# Substitutions in a nanobody against a bacterial nuclease domain

The target was a bacterial Phage-Barnase-EndoU-ColicinE5/D-RelE like nuclease 3 domain-containing protein.

Target sequence: MAGYYDEILGIVEYPNHVIKGYEGALIALGKAEKERFIAVVYKEINGDDGFIITAYFTSKVKLEREVILWQRQE

Starting nanobody, numbered sequentially along the chain: QVQLVESGGGPVEAGGSLRLSCAASGRTGNIAGMAWFRQAPGKEREFLSVLRLITGRTSIADSVKGRFTMSRDPAKITVYLQMNGLKPEDTAVYYCAASRRPALFGATGPSRYDDWGQGTQVTVSS

This is the structural model for those sequences.
Amino acid sequence: MAGYYDEILGIVEYPNHVIKGYEGALIALGKAEKERFIAVVYKEINGDDGFIITAYFTSKVKLEREVILWQRQE
Amino acid sequence: QVQLVESGGGPVEAGGSLRLSCAASGRTGNIAGMAWFRQAPGKEREFLSVLRLITGRTSIADSVKGRFTMSRDPAKITVYLQMNGLKPEDTAVYYCAASRRPALFGATGPSRYDDWGQGTQVTVSS
């Protein structure tokens, strides 16, 4: 994901979906070209802190098989 | 698009209690977090507490921990601030705020919130 730093931050700020990840992590999904997502895995430490663990492009997310915690309503 | 309405403020004697309410209406489906702030005359808005609606987790500022508690109505987008042991220095306008950002890092900053109520005055007399 080199060169996509601002896009990754934008996805965390306002994703298309947030799904449940492993071990208390959350995954912010931003729509990308050709039916792909940019997935940003993050954790919230307490009510006001957190960090990004990793980010990647993927075509393997099937939303009907995920625990969707939040999604953008347009 | 989102309207936030605070209620429950007013005069109270030192040592007393108040419960503030904030009801959200309008396009509430994107609300991901709600918070309480206050502003005393001549001071900046001070963070008090936040509830992350996605996870149900709350945080409260150290300055009011043990005296103030934030909670929600499970049936609707309404949050409360229970304030006990009130002191004259708690005198302020209390604001409800909402964020549409599900990853609410830096929740103590007012810029992280997209919608604000008009505020409700709390006046604590000695």

All structures and outcomes were computed rather than measured, with each effect judged by comparing predicted interfaces.

## Round 1: G29K/A103V

With G29K/A103V, the design ranked about level with the parent, the best design so far, which was kept. In CDR1, Gly29 had grazed target Gln73, and lysine found no steady partner. In CDR3, Ala103 had rested against target Val12 and Tyr42, whereas valine only brushed Glu44. Binder Asn30 lost its hydrogen bonds and binder Phe105 traded target Glu44 for Phe51, with no clear net effect.

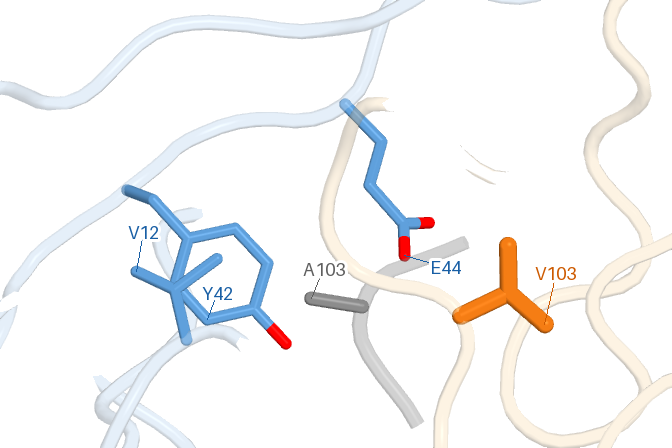
A103V near target Val12, Tyr42 and Glu44, with the old side chain gray, the new one orange and the target's residues blue. Only one of the repeated predictions is pictured each time, with dashes for its possible hydrogen bonds; the text counts only contacts that most of the models share.

## Round 2: N30W/I54M/T55N/F105M

N30W/I54M/T55N/F105M ranked far lower, and the complex could not be modelled with confidence. Binder Asn30 had hydrogen-bonded to target Trp70 and Gln73. In CDR2, Ile54 had lain against target Leu69 and Trp70, with Thr55 just reaching Glu44, while Phe105 in CDR3 had covered target Tyr42, Glu44 and Gly50. All three loops changed at once, so no single substitution could be blamed.

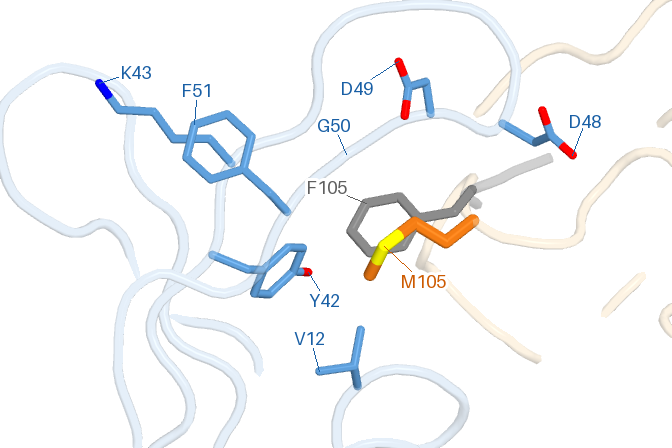
F105M with target Val12, Tyr42, Gly50 and Phe51.

## Round 3: F105G

F105G left the ranking essentially unchanged, and the parent stayed. Removing the ring gave up its packing on target Tyr42, Glu44 and Gly50, but the glycine formed a backbone hydrogen bond with Asp48. Binder Thr55 and Arg57 also engaged target Glu44, which may have compensated. Even a large aromatic side chain at an interface can prove dispensable.

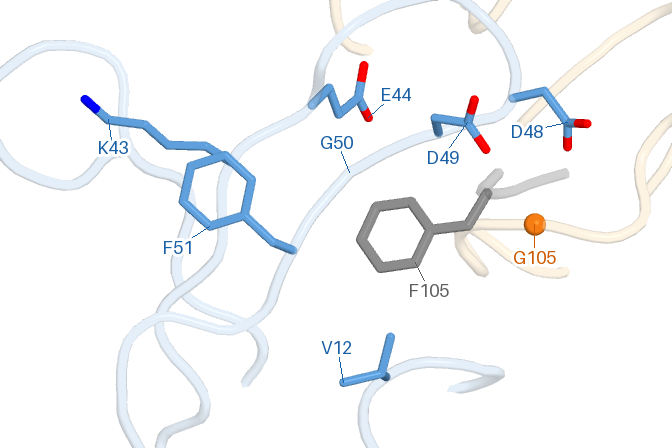
F105G with target Glu44, Asp48, Gly50 and Phe51.

## Round 4: I54W

The I54W variant was expected to be a weaker binder than the parent. Isoleucine had fitted against the hydrophobic side chains of target Leu69 and Trp70, while tryptophan yielded no reliable binding arrangement. Both residues are hydrophobic, so the size and shape of the rigid indole ring were the likelier problem.

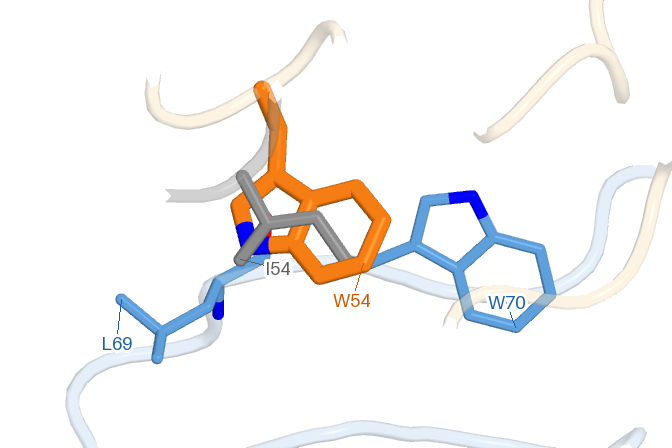
I54W beside target Leu69 and Trp70.

## Round 5: P102L/L104P

P102L/L104P ranked higher and became the parent. In CDR3, Leu102 kept proline's contacts with target Pro15, Val18 and Trp70 and added a backbone hydrogen bond to Glu13, plausibly using the amide hydrogen that proline lacks. Leu104 had only skimmed the target, but Pro104 settled against its Glu44, Asp48 and Asp49, perhaps stiffening the loop in a useful shape. Either substitution, or both, could have produced the gain.

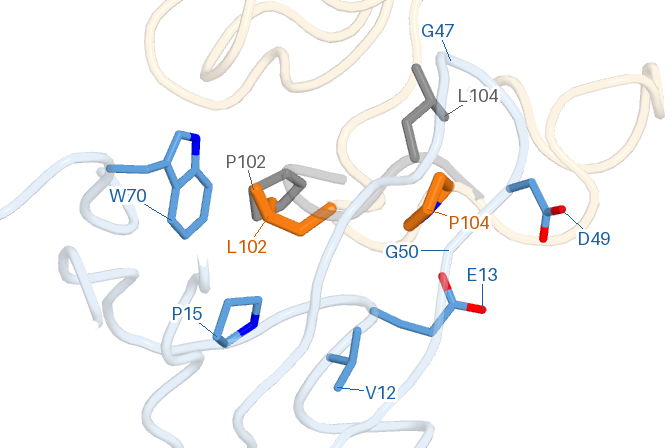
P102L/L104P with target Glu13, Pro15, Asp49 and Trp70.

## Round 6: R27N/N30Y

The CDR1 pair R27N/N30Y ranked below the new parent. Arg27 had hydrogen-bonded to the backbone of target Glu74, and the shorter asparagine made no lasting contact. Binder Asn30 had touched target Trp70 and hydrogen-bonded to the Gln73 backbone, whereas tyrosine merely grazed Trp70. Together, the substitutions appeared to loosen the loop's hold on the target's C-terminal tail.

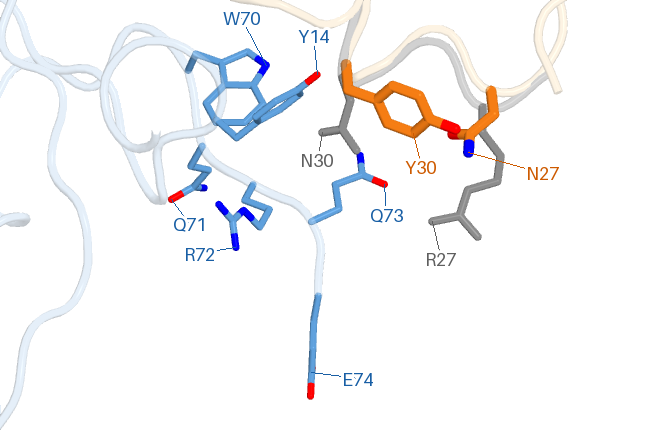
R27N/N30Y near target Trp70, Gln73 and Glu74.

## Round 7: R52Y

R52Y was expected to be a much weaker binder. Arg52 in CDR2 had lain along target Glu44 and Gly47, and with tyrosine the placement of the nanobody became uncertain. The substitution removed both a positive charge and a flexible chain, and a stiff ring may have fitted poorly beside this target loop.

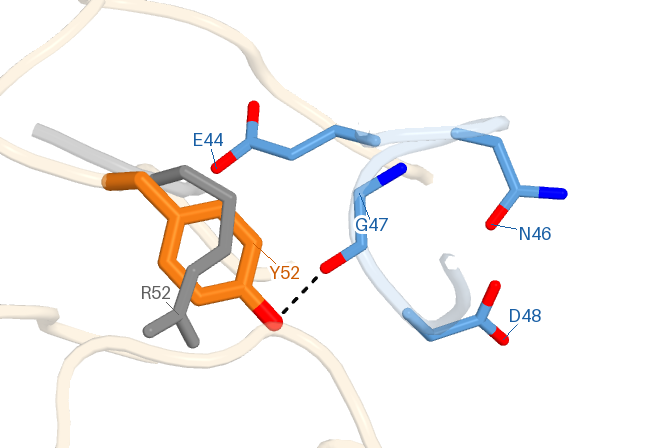
R52Y with target Glu44, Asn46, Gly47 and Asp48.

## Round 8: N30Q/P104T

Introducing N30Q/P104T sent the design far down the ranking. Binder Gln30 still touched target Gln73 but lost asparagine's hydrogen bond there and its contact with Trp70. Binder Thr104 gave up proline's packing on target Glu44, Asp48 and Asp49 in exchange for Val12 and a backbone hydrogen bond to Asp49. Next door, binder Ala103 lost its hold on target Val12, suggesting that CDR3 had shifted, although the two effects could not be separated.

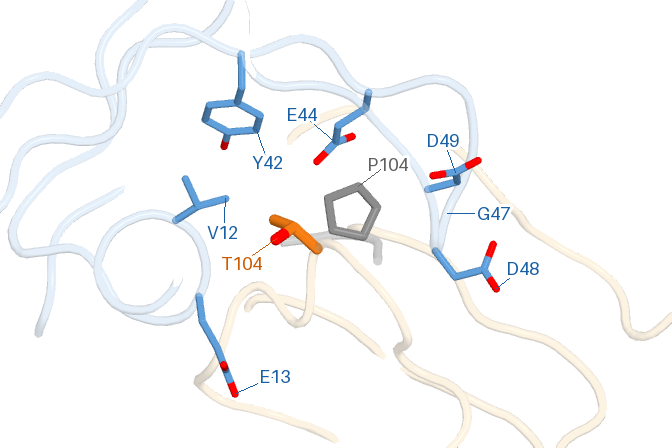
P104T with target Val12, Glu44, Asp48 and Asp49.

## Round 9: R27K/A103F

R27K/A103F ranked far below the parent. Binder Lys27 preserved the charge but not arginine's hydrogen bond to target Glu74. Binder Ala103 had sat against target Val12 and Glu13, with a backbone hydrogen bond to Val12, while phenylalanine made no consistent contact. The ring apparently found no place to settle in this design.

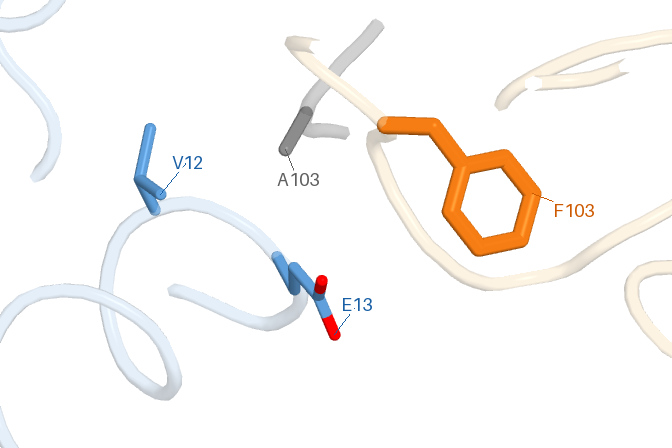
A103F near target Val12 and Glu13.

## Round 10: A107N

A107N was expected to be a stronger binder and was carried forward. Ala107 in CDR3 had simply leaned on target Asp48. Asparagine kept that contact and added hydrogen bonds to Asp48, through backbone, and to the backbone of Gly47. A small polar side chain plausibly suited this loop's exposed polar groups. Binder Pro104 also gained target Tyr42 and Gly50, though it and binder Ser59 lost contacts with Asp48.

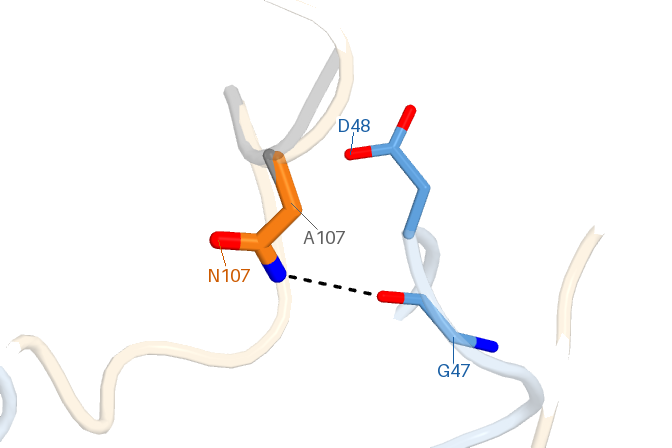
A107N beside target Gly47 and Asp48.

## Round 11: A103F

On its own, A103F ranked far lower than the updated parent. The ring lay against target Val12 and Glu13, but the backbone hydrogen bonds that binder Ala103 had made with those residues disappeared. With these neighbors, the added bulk seemed to hold CDR3 away from the target's helix without enough packing in return.

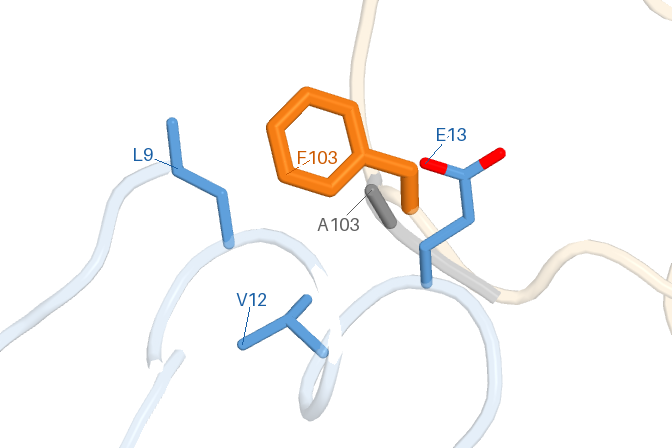
A103F with target Leu9, Val12 and Glu13.

## Round 12: R57P

A much weaker binder was expected from R57P. Arg57 in CDR2 had stretched along target Glu44, Ile45 and Asn46, hydrogen-bonding to the backbone of Glu44 and Ile45. The proline variant gave no trustworthy complex. Proline can neither reach that far nor donate hydrogen bonds, and it may also have distorted the loop.

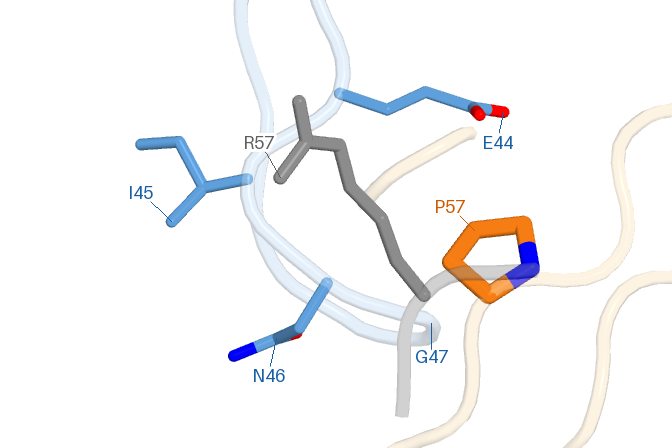
R57P with target Glu44, Ile45 and Asn46.

## Round 13: N30F

N30F also ranked far lower. In the parent, binder Asn30 had hydrogen-bonded to target Tyr14 and the Gln73 backbone while touching Trp70. With phenylalanine, no dependable binding mode emerged. Despite the aromatic target residues nearby, this site seemed to suit a compact polar amide better than a ring.

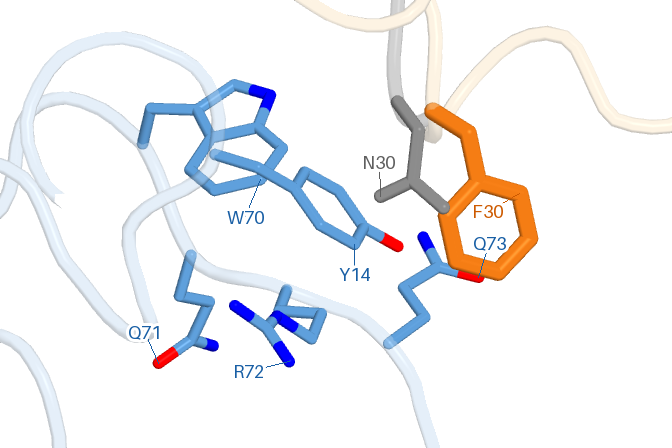
N30F among target Tyr14, Trp70 and Gln73.

## Round 14: N30D/G106L

The N30D/G106L design was expected to be a far weaker binder. Binder Asp30 kept the packing on target Trp70 and Gln73 but lost the hydrogen bonds, consistent with aspartate matching asparagine's shape while lacking its donor group. In CDR3, Leu106 lost glycine's backbone hydrogen bond to target Asp48, and binder Asn107 lost its bond to target Gly47. Either site could have caused the drop.

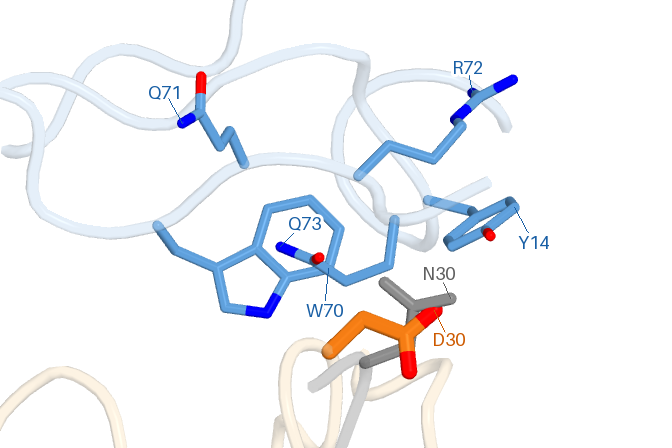
N30D among target Tyr14, Trp70 and Gln73.

## Round 15: I31N/V50H/L102I/T108S

I31N/V50H/L102I/T108S ranked lower, although the substituted positions behaved much as before. Binder residue 31 still grazed target Trp70, and binder residue 50 still touched Gly47. Binder Ile102 kept leucine's contacts and added packing on target Glu13, while binder Ser108 swapped packing on Asp48 for a backbone hydrogen bond. Hydrogen bonds were both gained and lost across CDR2, and the contacts did not clearly explain the result.

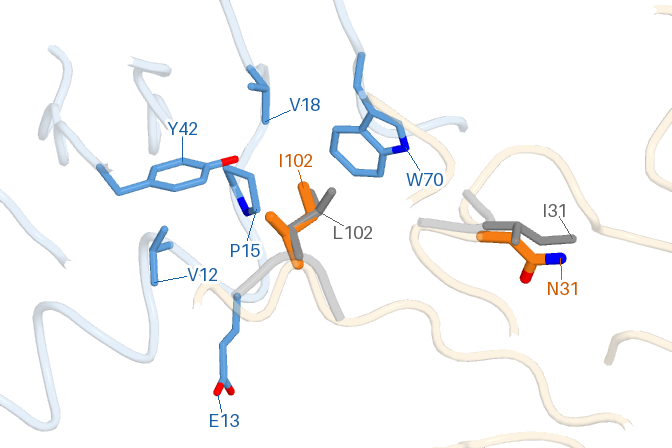
I31N/L102I with target Glu13, Pro15 and Trp70.

## Round 16: R52L/L102V/A103F/N107A

R52L/L102V/A103F/N107A ranked higher and became the parent. Binder Leu52 kept the packing on target Glu44 and Gly47, and the salt bridge to Glu44 passed from binder Arg52 to Arg57. Binder Val102 retained leucine's contacts, while the return to Ala107 gave up asparagine's hydrogen bonds.

Binder Phe103 lost alanine's backbone hydrogen bonds but now nestled among target Val12, Tyr42, Gly50, Phe51 and Ile52, a largely hydrophobic patch. Since A103F had fared badly in rounds 9 and 11, the smaller residues at binder positions 52, 102 and 107 may have let the ring reach this site. The gain belonged to the combination.

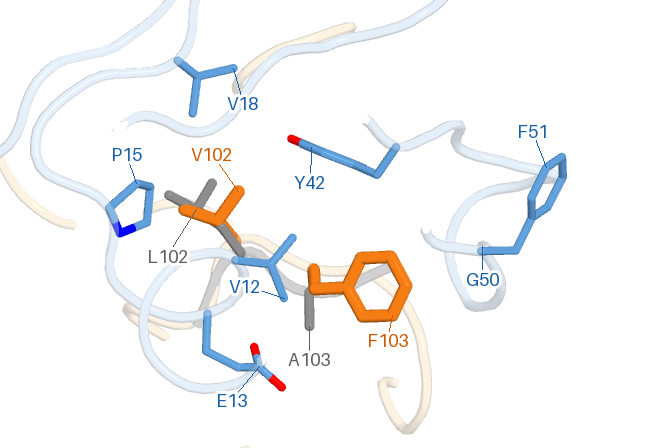
L102V/A103F with target Val12, Glu13, Tyr42, Gly50 and Phe51.

## Round 17: L52N/F103A

With L52N/F103A, the design was expected to be a much weaker binder. Binder Asn52 hydrogen-bonded to target Glu44 but lost Gly47, and binder Arg57 lost its salt bridge. Binder Ala103 recovered the backbone hydrogen bond to target Val12 but left the rest of the hydrophobic patch. The new hydrogen bonds apparently did not make up for these losses.

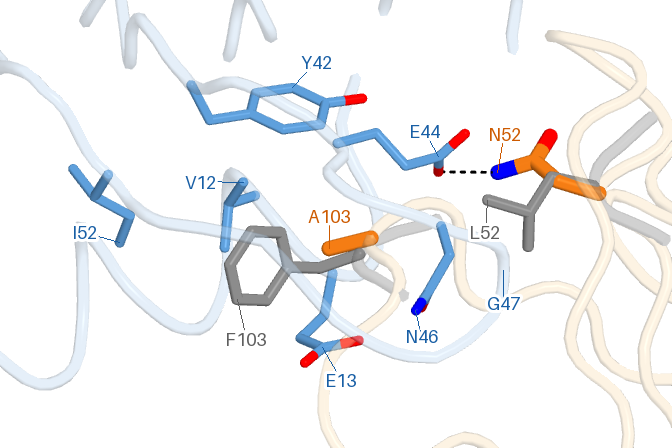
L52N/F103A with target Val12, Tyr42, Glu44, Gly47 and Ile52.

## Round 18: N30Y/G106L

N30Y/G106L ranked well below the parent, another large drop. Binder Tyr30 lay against target Arg72, giving up asparagine's packing and hydrogen bond at Gln73. Binder residue 106 only brushed target Asp48 before and after. The visible change thus pointed to position 30, though losing glycine's flexibility could also have strained CDR3.

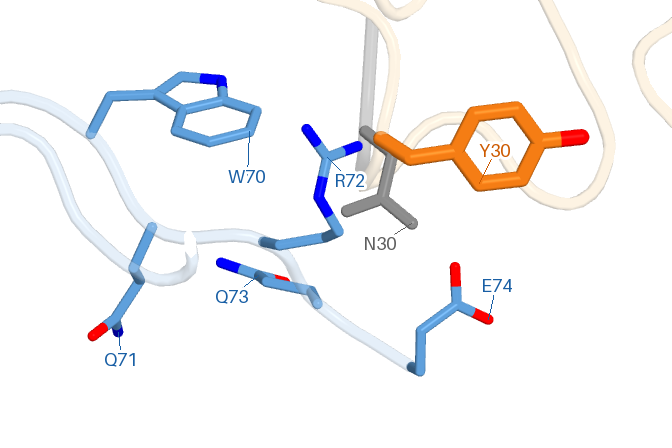
N30Y near target Trp70, Arg72 and Gln73.

## Round 19: F103L

F103L alone ranked far lower. Leucine left the patch formed by target Val12, Tyr42, Gly50, Phe51 and Ile52 and just skimmed Gly47. Binder Phe105 picked up target Gly50 and Phe51 without rescuing the design. Hydrophobicity alone seemed insufficient here, and the reach and flat face of phenylalanine probably mattered.

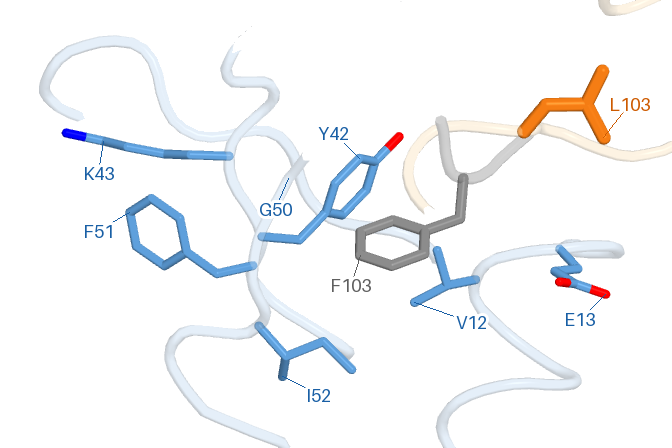
F103L with target Val12, Tyr42, Gly50, Phe51 and Ile52.

## What the predictions favored

The best design came from round 16 and differed from the start by R52L/P102V/A103F/L104P. It ranked far higher than the starting nanobody, and its interface was predicted with confidence.

Final sequence: QVQLVESGGGPVEAGGSLRLSCAASGRTGNIAGMAWFRQAPGKEREFLSVLLLITGRTSIADSVKGRFTMSRDPAKITVYLQMNGLKPEDTAVYYCAASRRVFPFGATGPSRYDDWGQGTQVTVSS

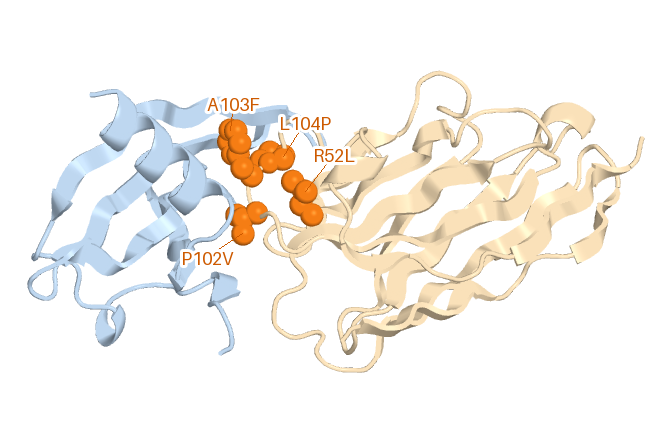
The whole final complex, with the target pale blue, the binder pale orange and the side chains that differ from the start as orange spheres.

In CDR3, the predictions favored Phe103 against the target's hydrophobic patch around Val12, Tyr42 and Phe51, but only in the design that also carried Leu52, Val102 and Ala107. On one side, an aliphatic residue at binder position 102 touched target Pro15 and Trp70 and left its backbone free to bond with Glu13, which also formed a salt bridge with binder Arg101. On the other, binder Pro104 lay against the target's acidic Glu44, Asp48 and Asp49. Asparagine at binder position 107 helped in an earlier parent but was not needed in the best design.

In CDR2, the predictions favored aliphatic Ile54 against target Val18, Leu69 and Trp70, a non-aromatic chain such as leucine at position 52, and the long, positive Arg57 beside target Glu44. Binder Thr55, Thr58 and Ser59 supplied hydrogen bonds along the target's stretch from Glu44 to Asp48. In CDR1, the small amide of Asn30 was preferred at target Gln73, and every design that replaced it ranked lower.

The clearest things to avoid were phenylalanine at binder position 30, tyrosine at 52, tryptophan at 54, proline at 57, and leucine in place of a well-seated Phe103. Leucine at binder position 106 was also suspect, though it was never tried alone.